# Fitting a nanobody to a mixed-charge site on phosphoglycerate mutase

This site on a betaproteobacterial phosphoglycerate mutase posed a problem of mixed chemistry. Acidic and basic side chains lay among tryptophans, leucines and alanines on a largely helical surface. A binder had to cover nonpolar patches while compensating the charges it pulled away from water.

Target sequence: MQIFLIRHPRPLIAAGVCYGRLDVAGEDPRGAAERLRPLLPAGIPVVSSPLQRAQRLAEALHPAPQIDARLAEIDFGEWEGRPWTEIDRSLLDAWAADLLDFTPPGGESVASLQARAVECAAALRGDAVALITHGGVMRALLGHWLQLPVDEWSALKFEFASVTLIELTAGRATLRYANR

Starting nanobody: EVQLVESGGGLVQPGGSLRLSCAASGRTFSNYNMAWFRQAPGQEREFVAGISPSGGITLYADSVRGRFTNSRDNSKNTLYLQMNSLRAEDTAVYYCAAAYKSRSIHDRSPESFDYWGQGTLVTVSS

Predicted starting complex, target first:
Amino acid sequence: MQIFLIRHPRPLIAAGVCYGRLDVAGEDPRGAAERLRPLLPAGIPVVSSPLQRAQRLAEALHPAPQIDARLAEIDFGEWEGRPWTEIDRSLLDAWAADLLDFTPPGGESVASLQARAVECAAALRGDAVALITHGGVMRALLGHWLQLPVDEWSALKFEFASVTLIELTAGRATLRYANR
Amino acid sequence: EVQLVESGGGLVQPGGSLRLSCAASGRTFSNYNMAWFRQAPGQEREFVAGISPSGGITLYADSVRGRFTNSRDNSKNTLYLQMNSLRAEDTAVYYCAAAYKSRSIHDRSPESFDYWGQGTLVTVSS
């Protein structure tokens, strides 16, 4: 199966502000959709995060994208919408010390995000699918498929409005290209 | 809190070299992506180089690739920038910055860095 991981367009939010589940608008998806469309198989099924920055791009790429809440970005809970510099440093230290299991107050852990993203991916059927989603979800999926230690996930690069192709065959994952 | 102190700035001729150091104290150094930024007069701070907690991944702005080498020594809590083939346009105040490793190393926005040094001046002039 070919999985086309697509990151939403640039969010319309100030730099350095924490956002995950917060439903921030993105840049106009039409230019991104025009550039991405020839990189995708014709008529490819599209599954999208319900967050508007992702869903609007999905709707520009496909007349009837499937919406799956398991593709939504991490829930940062009480941190949502706050500058990273204003977040309690002891909590950020705790997160750095336990990247998978730390839970932001009122939010979810990276382990929980990975579990729901992997569950969504395991339910996919057919030869190819496009997933319109977020940087955190794409890291967790590639970390799972490529069996990367969690300390390596932050080095994975996903540009806004880009596509990354991974092939899943007989329990193997092959990264074909990134950030097109 | 982490405290970052840069050193090694100075006056150098075009084509010359300098080595910058950033000494870190306070919290665990290996919990951070580290970066160098620079700011020329009248300009915004710009990303120069980044390095992962282990030192295994390094990133460079296109303007410095091949001339600058970013490295870190976690046993000494020190970040380094080796600057070779210096040009007049490299003249700036150079800043050391740290961001929690829970965030992407590819986020080059100054607003995404949690701790900053006070800077060291590098002047490239004939």
């Amino acid at each position: 199966m070919q999985i086309f991981l697509i990151r939403h367009p640039r969010p319309l939010i100030a730099a350095g502000v924490c956002y995950g589940r917060l439903d921030v608008a993105g840049e106009d998806p039409r230019g991104a959709a025009e550039r991405l469309r020839p990189l995708l198989p014709a008529g490819i099924p599209v599954v999208s995060s319900p967050l508007q920055r992702a869903q609007r791009l999905a709707e520009a790429l496909h007349p009837a994208p499937q919406i799956d809440a398991r593709l939504a970005e991490i829930d940062f809970g009480e941190w949502e919408g706050r500058p990273w510099t204003e977040i309690d440093r002891s909590l950020l230290d705790a997160w750095a010390a336990d990247l998978l299991d730390f839970t932001p107050p009122g939010g979810e852990s990276v382990a929980s995000l990975q579990a729901r993203a992997v569950e969504c991916a395991a339910a996919l059927r057919g030869d190819a699918v496009a997933l319109i989603t977020h940087g955190g979800v794409m890291r967790a999926l590639l970390g799972h498929w490529l069996q990367l230690p969690v300390d390596e996930w932050s080095a994975l690069k996903f540009e806004f409005a880009s596509v990354t192709l991974i092939e899943l065959t007989a329990g193997r994952a092959t990264l074909r290209y990134a950030n097109r | 809190e982490v405290q970052l102190v840069e050193s090694g700035g100075g006056l150098v001729q075009p084509g010359g070299s300098l080595r910058l150091s950033c000494a870190a104290s306070g919290r665990t150094f290996s919990n951070y992506n580290m970066a160098w930024f620079r700011q020329a007069p009248g300009q915004e701070r710009e990303f120069v180089a980044g390095i992962s907690p282990s030192g295994g991944i390094t990133l460079y702005a296109d303007s410095v690739r091949g001339r600058f080498t970013n490295s870190r020594d976690n046993s000494k809590n020190t970040l380094y920038l080796q600057m070779n083939s210096l040009r007049a346009e490299d003249t700036a105040v150079y800043y050391c910055a740290a961001a929690y490793k829970s965030r992407s190393i590819h986020d080059r926005s100054p607003e995404s860095f949690d701790y900053w040094g006070q800077g060291t001046l590098v002047t490239v002039s004939s």

All structures and binding effects here were computed, and none was measured experimentally. Numbering runs sequentially along each chain and follows no antibody scheme. Each round modified the running best, initially the starting nanobody.

## Round 1: Y to E at position 115

The run began with Y to E at position 115, in CDR3, where the tyrosine lay against target R89. Set against the running best, the variant was predicted to be a far weaker binder and was dropped.

It could not be placed reliably. Glutamate might seem a natural partner for arginine, but a ring offers a broad packing surface that a carboxylate may have been unable to replace.

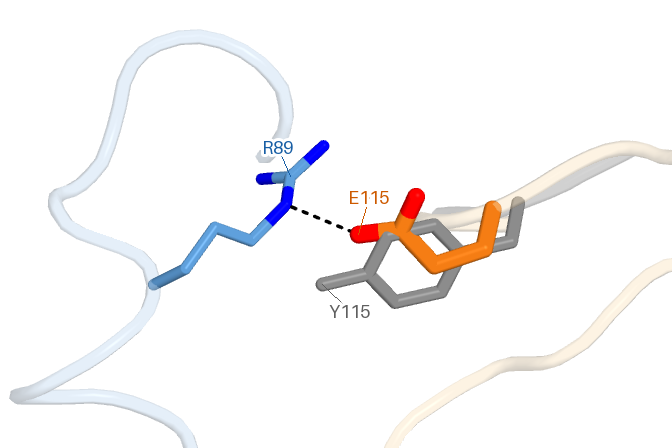
Y to E at position 115 with target R89, showing the old side chain in gray, the new one in orange and the target in blue. Only one of the repeated predictions is pictured each time, with dashes for its possible hydrogen bonds; a bond that most other predictions lack is treated as absent in the text.

## Round 2: Y to M at position 100

Next came Y to M at position 100. This CDR3 tyrosine touched target L92 and D93 and hydrogen-bonded to the latter. Relative to the running best, the variant was predicted to bind far worse.

No dependable pose emerged. Methionine kept hydrophobic character but gave up both ring and hydroxyl, and either loss could have mattered.

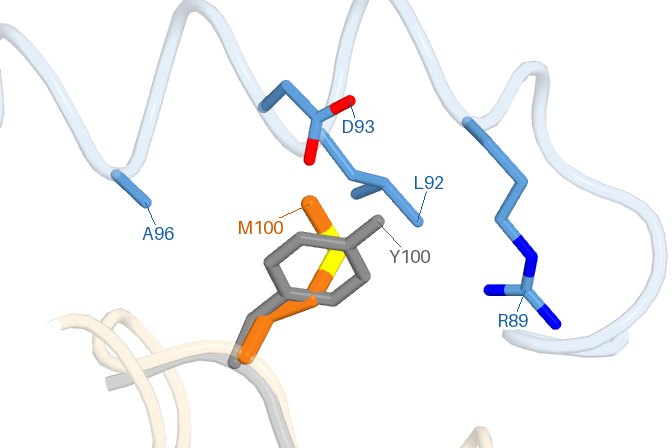
Y to M at position 100, overlaid on the earlier pose, with target R89, L92, D93 and A96.

## Round 3: R to W at position 103

R to W at position 103 replaced a CDR3 arginine that rested on target W84. Per the model, this sharply lowered affinity.

The binding geometry was uncertain. Arginine can lay its cationic group over an indole, and a bulky, neutral tryptophan perhaps could not occupy the same space.

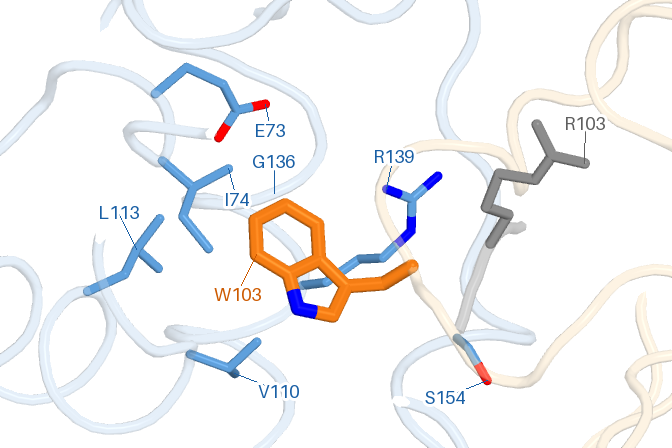
R to W at position 103, with target residues including E73, I74, R139 and S154.

## Round 4: Y to F at position 100

Y to F at position 100 removed only the hydroxyl from the tyrosine that contacted target L92 and D93. The computed verdict on binding was strongly unfavorable.

There was no trustworthy pose to inspect. Still, both phenylalanine and methionine lacked the hydroxyl, which suggested that the hydrogen bond to target D93 was important.

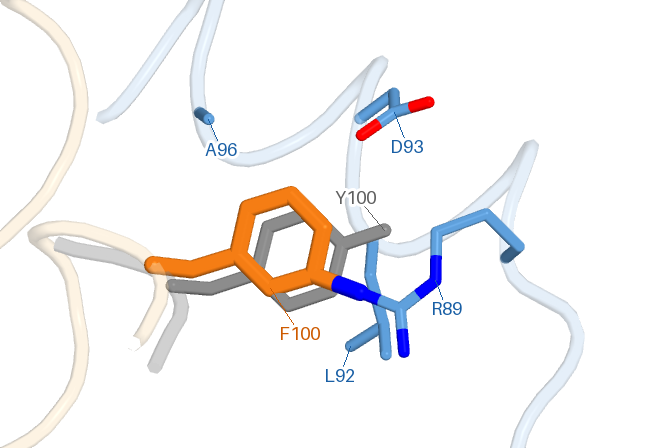
Y to F at position 100, with target R89, L92, D93 and A96.

## Round 5: I to T at position 105

I to T at position 105 altered a CDR3 residue that packed against target A155 and shared a backbone hydrogen bond with target S154. The binder was expected to bind about as tightly, and the starting design stayed in place.

Threonine only grazed target R139, while binder R108 came close to the likewise positive target K157. The old contacts disappeared at no clear cost, so they seemed dispensable in this background.

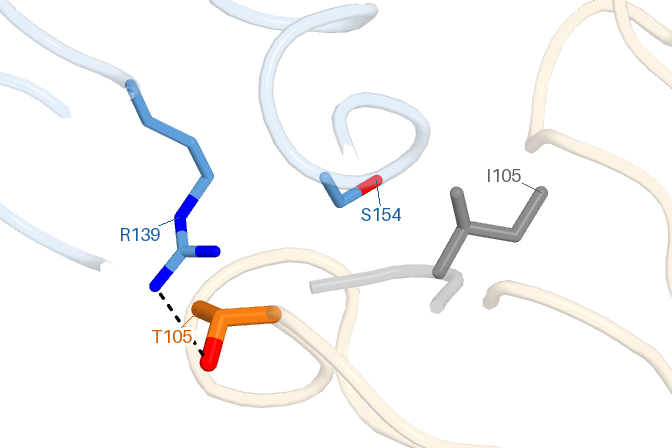
I to T at position 105, with the old binder overlaid on the new pose beside target R139 and S154.

## Round 6: H to D at position 106

H to D at position 106 put an acid into CDR3. The histidine had touched target A155 and K157 and hydrogen-bonded to the A155 backbone. The variant was predicted to be a stronger binder and became the running best.

Aspartate formed salt bridges with target R7 and R139 while staying against K157, so it probably satisfied a basic patch. Elsewhere, binder N33 gained a hydrogen bond to target S154, and binder S52 and S54 bonded to target E152, although binder N31 left target A96. The benefit may thus have extended beyond the substituted residue.

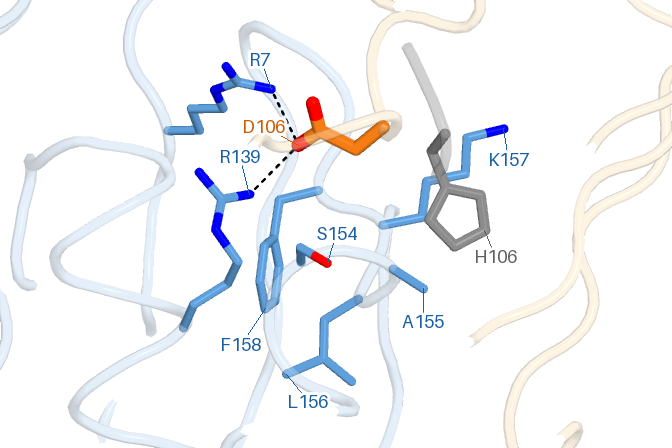
H to D at position 106, with target residues including R7, R139, A155 and K157.

## Round 7: P to G at position 53

On the design now carrying D106, P to G at position 53 removed a CDR2 proline that sat against target D151. Relative to the running best, modelled binding was far worse.

Glycine made no lasting target contact. The backbone hydrogen bonds from binder S54 to target E152 and from binder I105 to target S154 also went. Proline had probably both filled space and held its loop in shape.

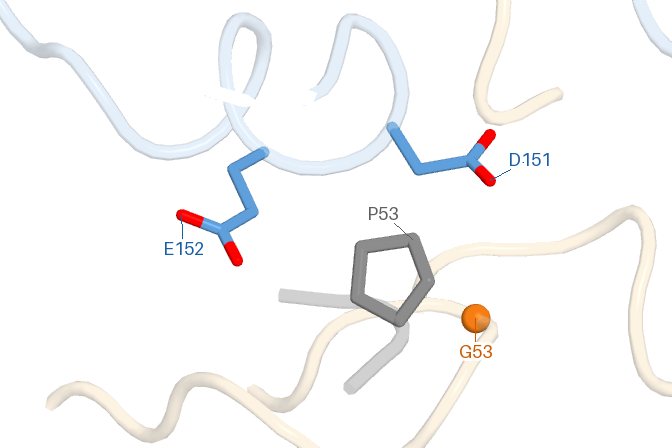
P to G at position 53, with target D151 and E152.

## Round 8: S to V at position 102

S to V at position 102 made a small CDR3 residue against target W95 branched and nonpolar. Per the model, affinity fell steeply.

Valine touched target W95 and A96, but binder I105 lost its backbone bond to target S154, and binder K101 and E111 lost packing with target D151 and G16, respectively. The added bulk may have nudged the rest of the loop out of place.

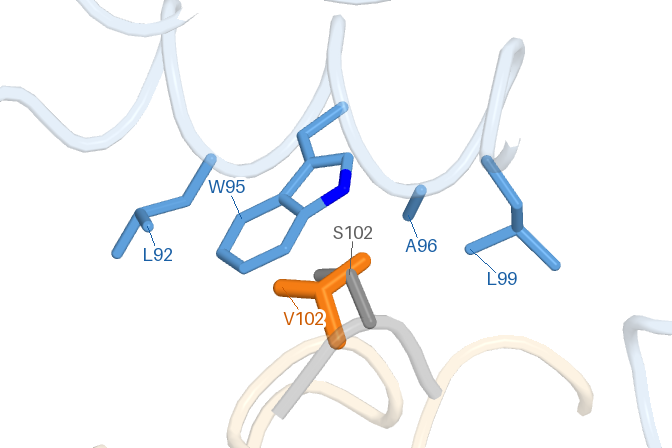
S to V at position 102, with target L92, W95, A96 and L99.

## Round 9: E to R at position 111

E to R at position 111 reversed a CDR3 charge lying against target A15 and G16. The predicted effect on binding was strongly unfavorable.

Arginine kept only the A15 contact. Binder I57 came off target E152, and binder I105 again lost its backbone bond. The glutamate had made no salt bridge to the target, so its own contacts did not explain so large a penalty.

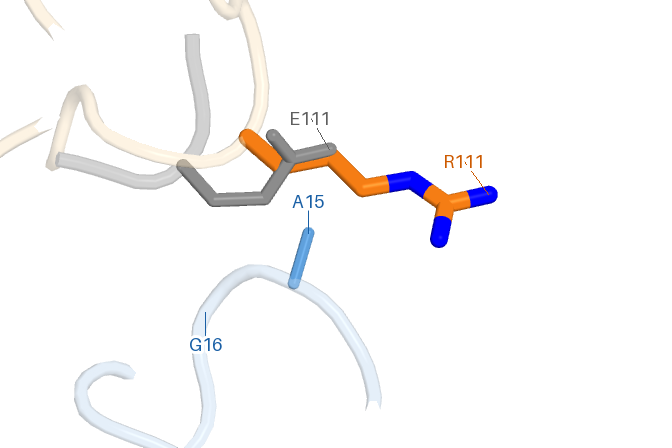
E to R at position 111, with target A15 and G16.

## Round 10: S to M at position 102

S to M at position 102 put a long, flexible side chain where serine met target W95. With it, the binder was expected to bind less tightly.

Methionine reached target L92, W95 and A96, yet hydrogen bonds from binder N33 to target S154 and from binder S52 and S54 to target E152 were lost. As in round 8, extra local packing apparently came at the expense of the fit elsewhere.

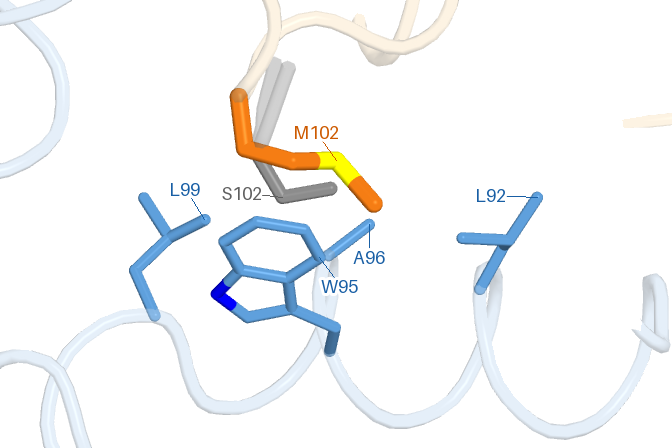
S to M at position 102, with target L92, W95, A96 and L99.

## Round 11: S to P at position 54 and L to F at position 59

This round combined S to P at position 54 with L to F at position 59, both in CDR2. The serine had hydrogen-bonded to target E152 through backbone and side chain, and the leucine had touched target K157. Set against the running best, the variant was a far weaker predicted binder.

The pose shifted. Phenylalanine still met target K157, which gained a salt bridge from binder D107, but proline made no steady contact, and binder S52 and I57 lost contacts with target E152. Proline has neither an amide hydrogen nor a hydroxyl to donate, a plausible cause, though neither substitution was tested alone.

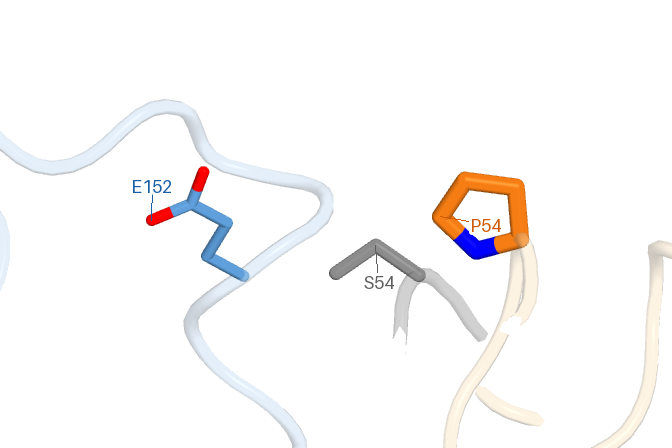
S to P at position 54, with target E152.

## Round 12: N to V at position 33

N to V at position 33 replaced the CDR1 asparagine that hydrogen-bonded to target S154. Relative to the running best, the variant was computed to bind far worse.

The complex had no reliable arrangement. Valine's side chain cannot hydrogen-bond, and its branching might also have fitted poorly.

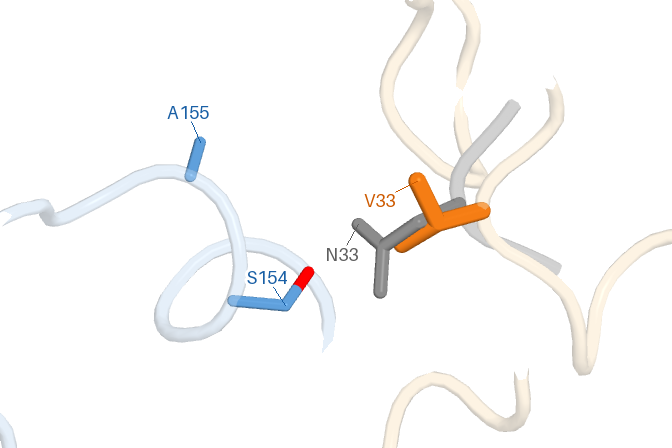
N to V at position 33, with target S154 and A155.

## Round 13: K to S at position 101

K to S at position 101 shortened a CDR3 lysine that lay along target A96, L99 and D151, with a salt bridge to D151 and a backbone hydrogen bond to target S154. Per the model, this greatly lowered affinity.

No convincing pose was found. Serine was presumably too short to replace lysine's aliphatic stem, and it offered no charge for the acid.

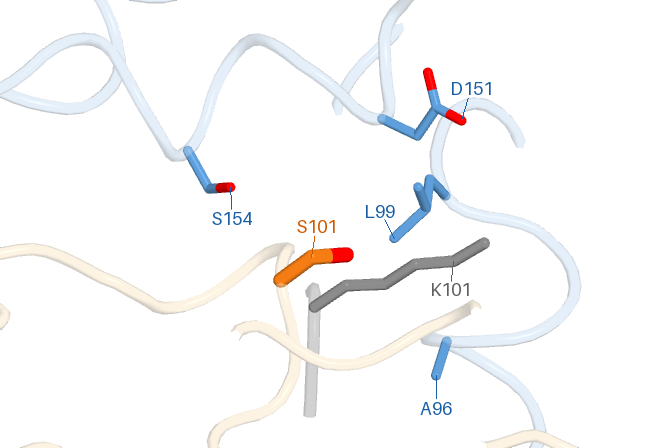
K to S at position 101, with target A96, L99, D151 and S154.

## Round 14: N to A at position 33

N to A at position 33 trimmed away the amide that bonded to target S154. The computed verdict was strongly unfavorable.

The placement was again uncertain. Since small alanine fared like valine, the missing polar amide seemed a better explanation than crowding.

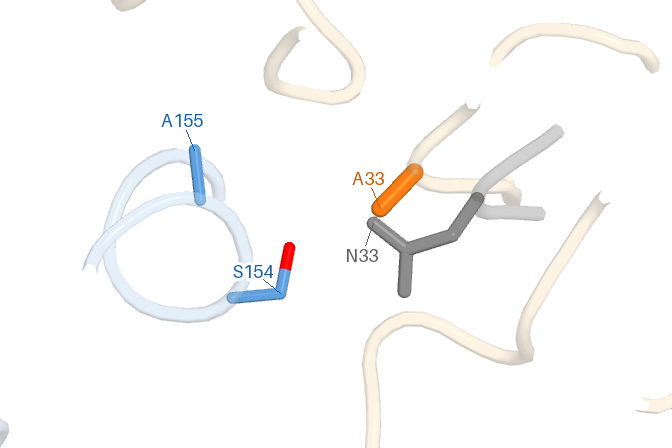
N to A at position 33, with target S154 and A155.

## Round 15: R to E at position 108

R to E at position 108 reversed the charge of a CDR3 arginine that lay against target K157. The binder was expected to bind more tightly, and E108 joined D106 in the running best.

Glutamate formed a salt bridge with target K157, and binder D106 gained a hydrogen bond to the backbone of target F158. Turning a repulsion into an attraction was the likely reason for the gain.

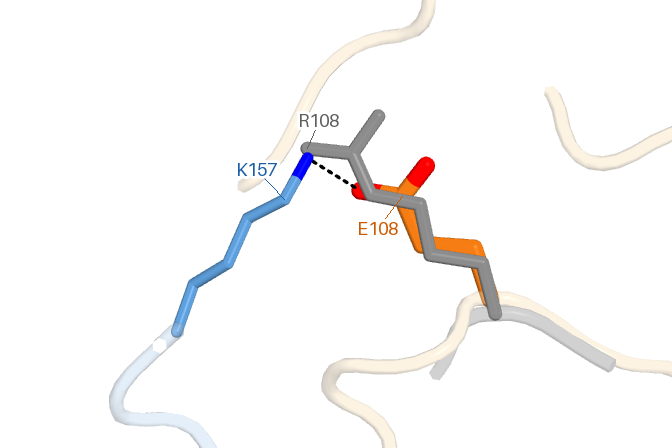
R to E at position 108, with target K157.

## Round 16: N to Y at position 31 and S to V at position 102

N to Y at position 31 came together with S to V at position 102. The CDR1 asparagine had no persistent target contact by then, while the serine touched target W95. The variant was predicted to be a stronger binder than the running best, and both substitutions were carried forward.

Tyrosine covered target A96 and A97, and valine touched only W95. Binder S52 and G56 added contacts with target E152, and binder Y100 reached target R89. Valine alone had been costly in round 8, so its effect probably depended on its surroundings. Tyrosine was never tried alone, and binder E108 had arrived in between, so neither substitution could take the credit.

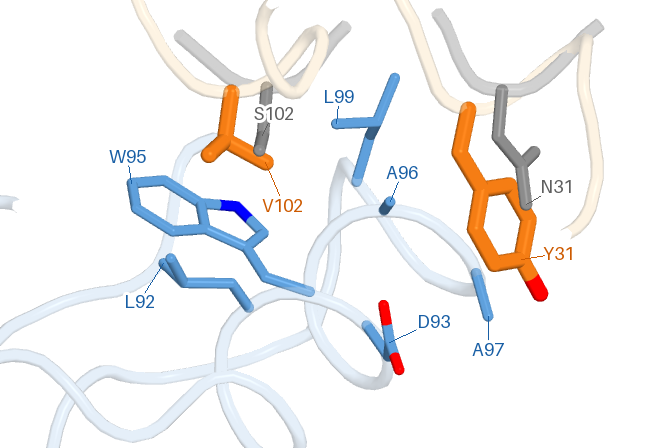
N to Y at position 31 and S to V at position 102, with target residues including W95, A96 and A97.

## Round 17: S to G at position 104

S to G at position 104 removed a CDR3 side chain that hydrogen-bonded to target R139. Relative to the running best, the variant was predicted to bind worse and was not kept.

Glycine merely brushed target R139 and S154, and the backbone bonds from binder G56 to target E152 and from binder I105 to target S154 were lost. The missing hydroxyl and a looser loop could both have contributed.

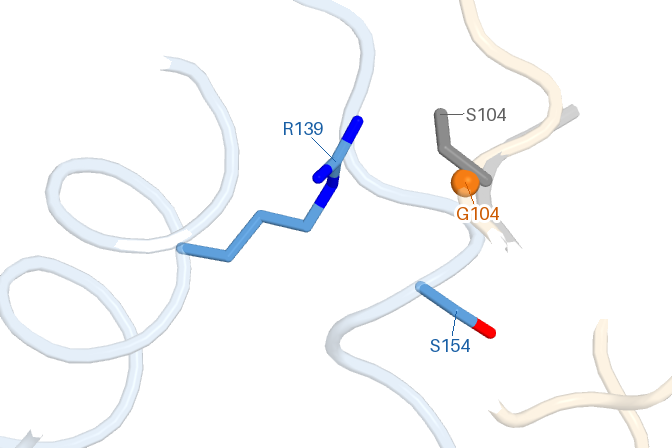
S to G at position 104, with target R139 and S154.

## The best design and what the predictions favored

The best design came from round 16 and was predicted to bind far better than the start, with a confidently modelled interface. It carried N to Y at position 31, S to V at position 102, H to D at position 106 and R to E at position 108.

Final sequence: EVQLVESGGGLVQPGGSLRLSCAASGRTFSYYNMAWFRQAPGQEREFVAGISPSGGITLYADSVRGRFTNSRDNSKNTLYLQMNSLRAEDTAVYYCAAAYKVRSIDDESPESFDYWGQGTLVTVSS

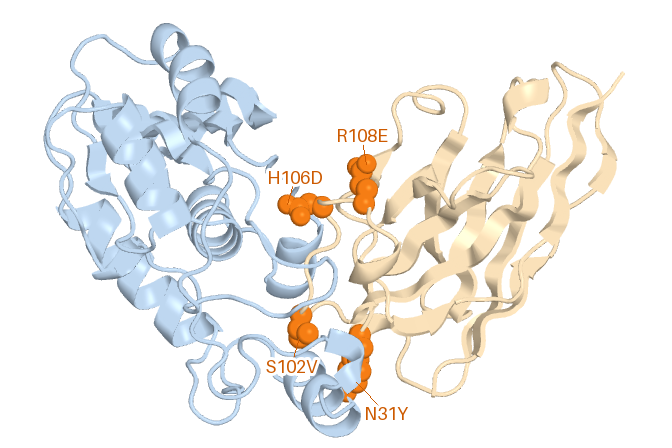
The final complex, with the target in pale blue, the binder in pale orange and side chains that differ from the start as orange spheres.

The predictions favored matching charge locally: acids at binder positions 106 and 108 facing target R7, R139 and K157, and a lysine at 101 reaching target D151. Binder R27 and D114, never varied, paired with target D93 and R89. Along the target's helical surface, the preferred binder residues were a hydroxyl-bearing ring at 100, arginine at 103, and tyrosine at 31 together with valine at 102. Around target R139, E152 and S154, the predictions favored small hydrogen-bonding side chains at binder positions 33, 104 and probably 54, with proline kept at 53.

They argued against stripping those polar groups, putting glycine at 53 or 104, enlarging 102 on its own, or introducing arginine at 111 or glutamate at 115. New packing tended to be favored only when the surrounding hydrogen bonds survived.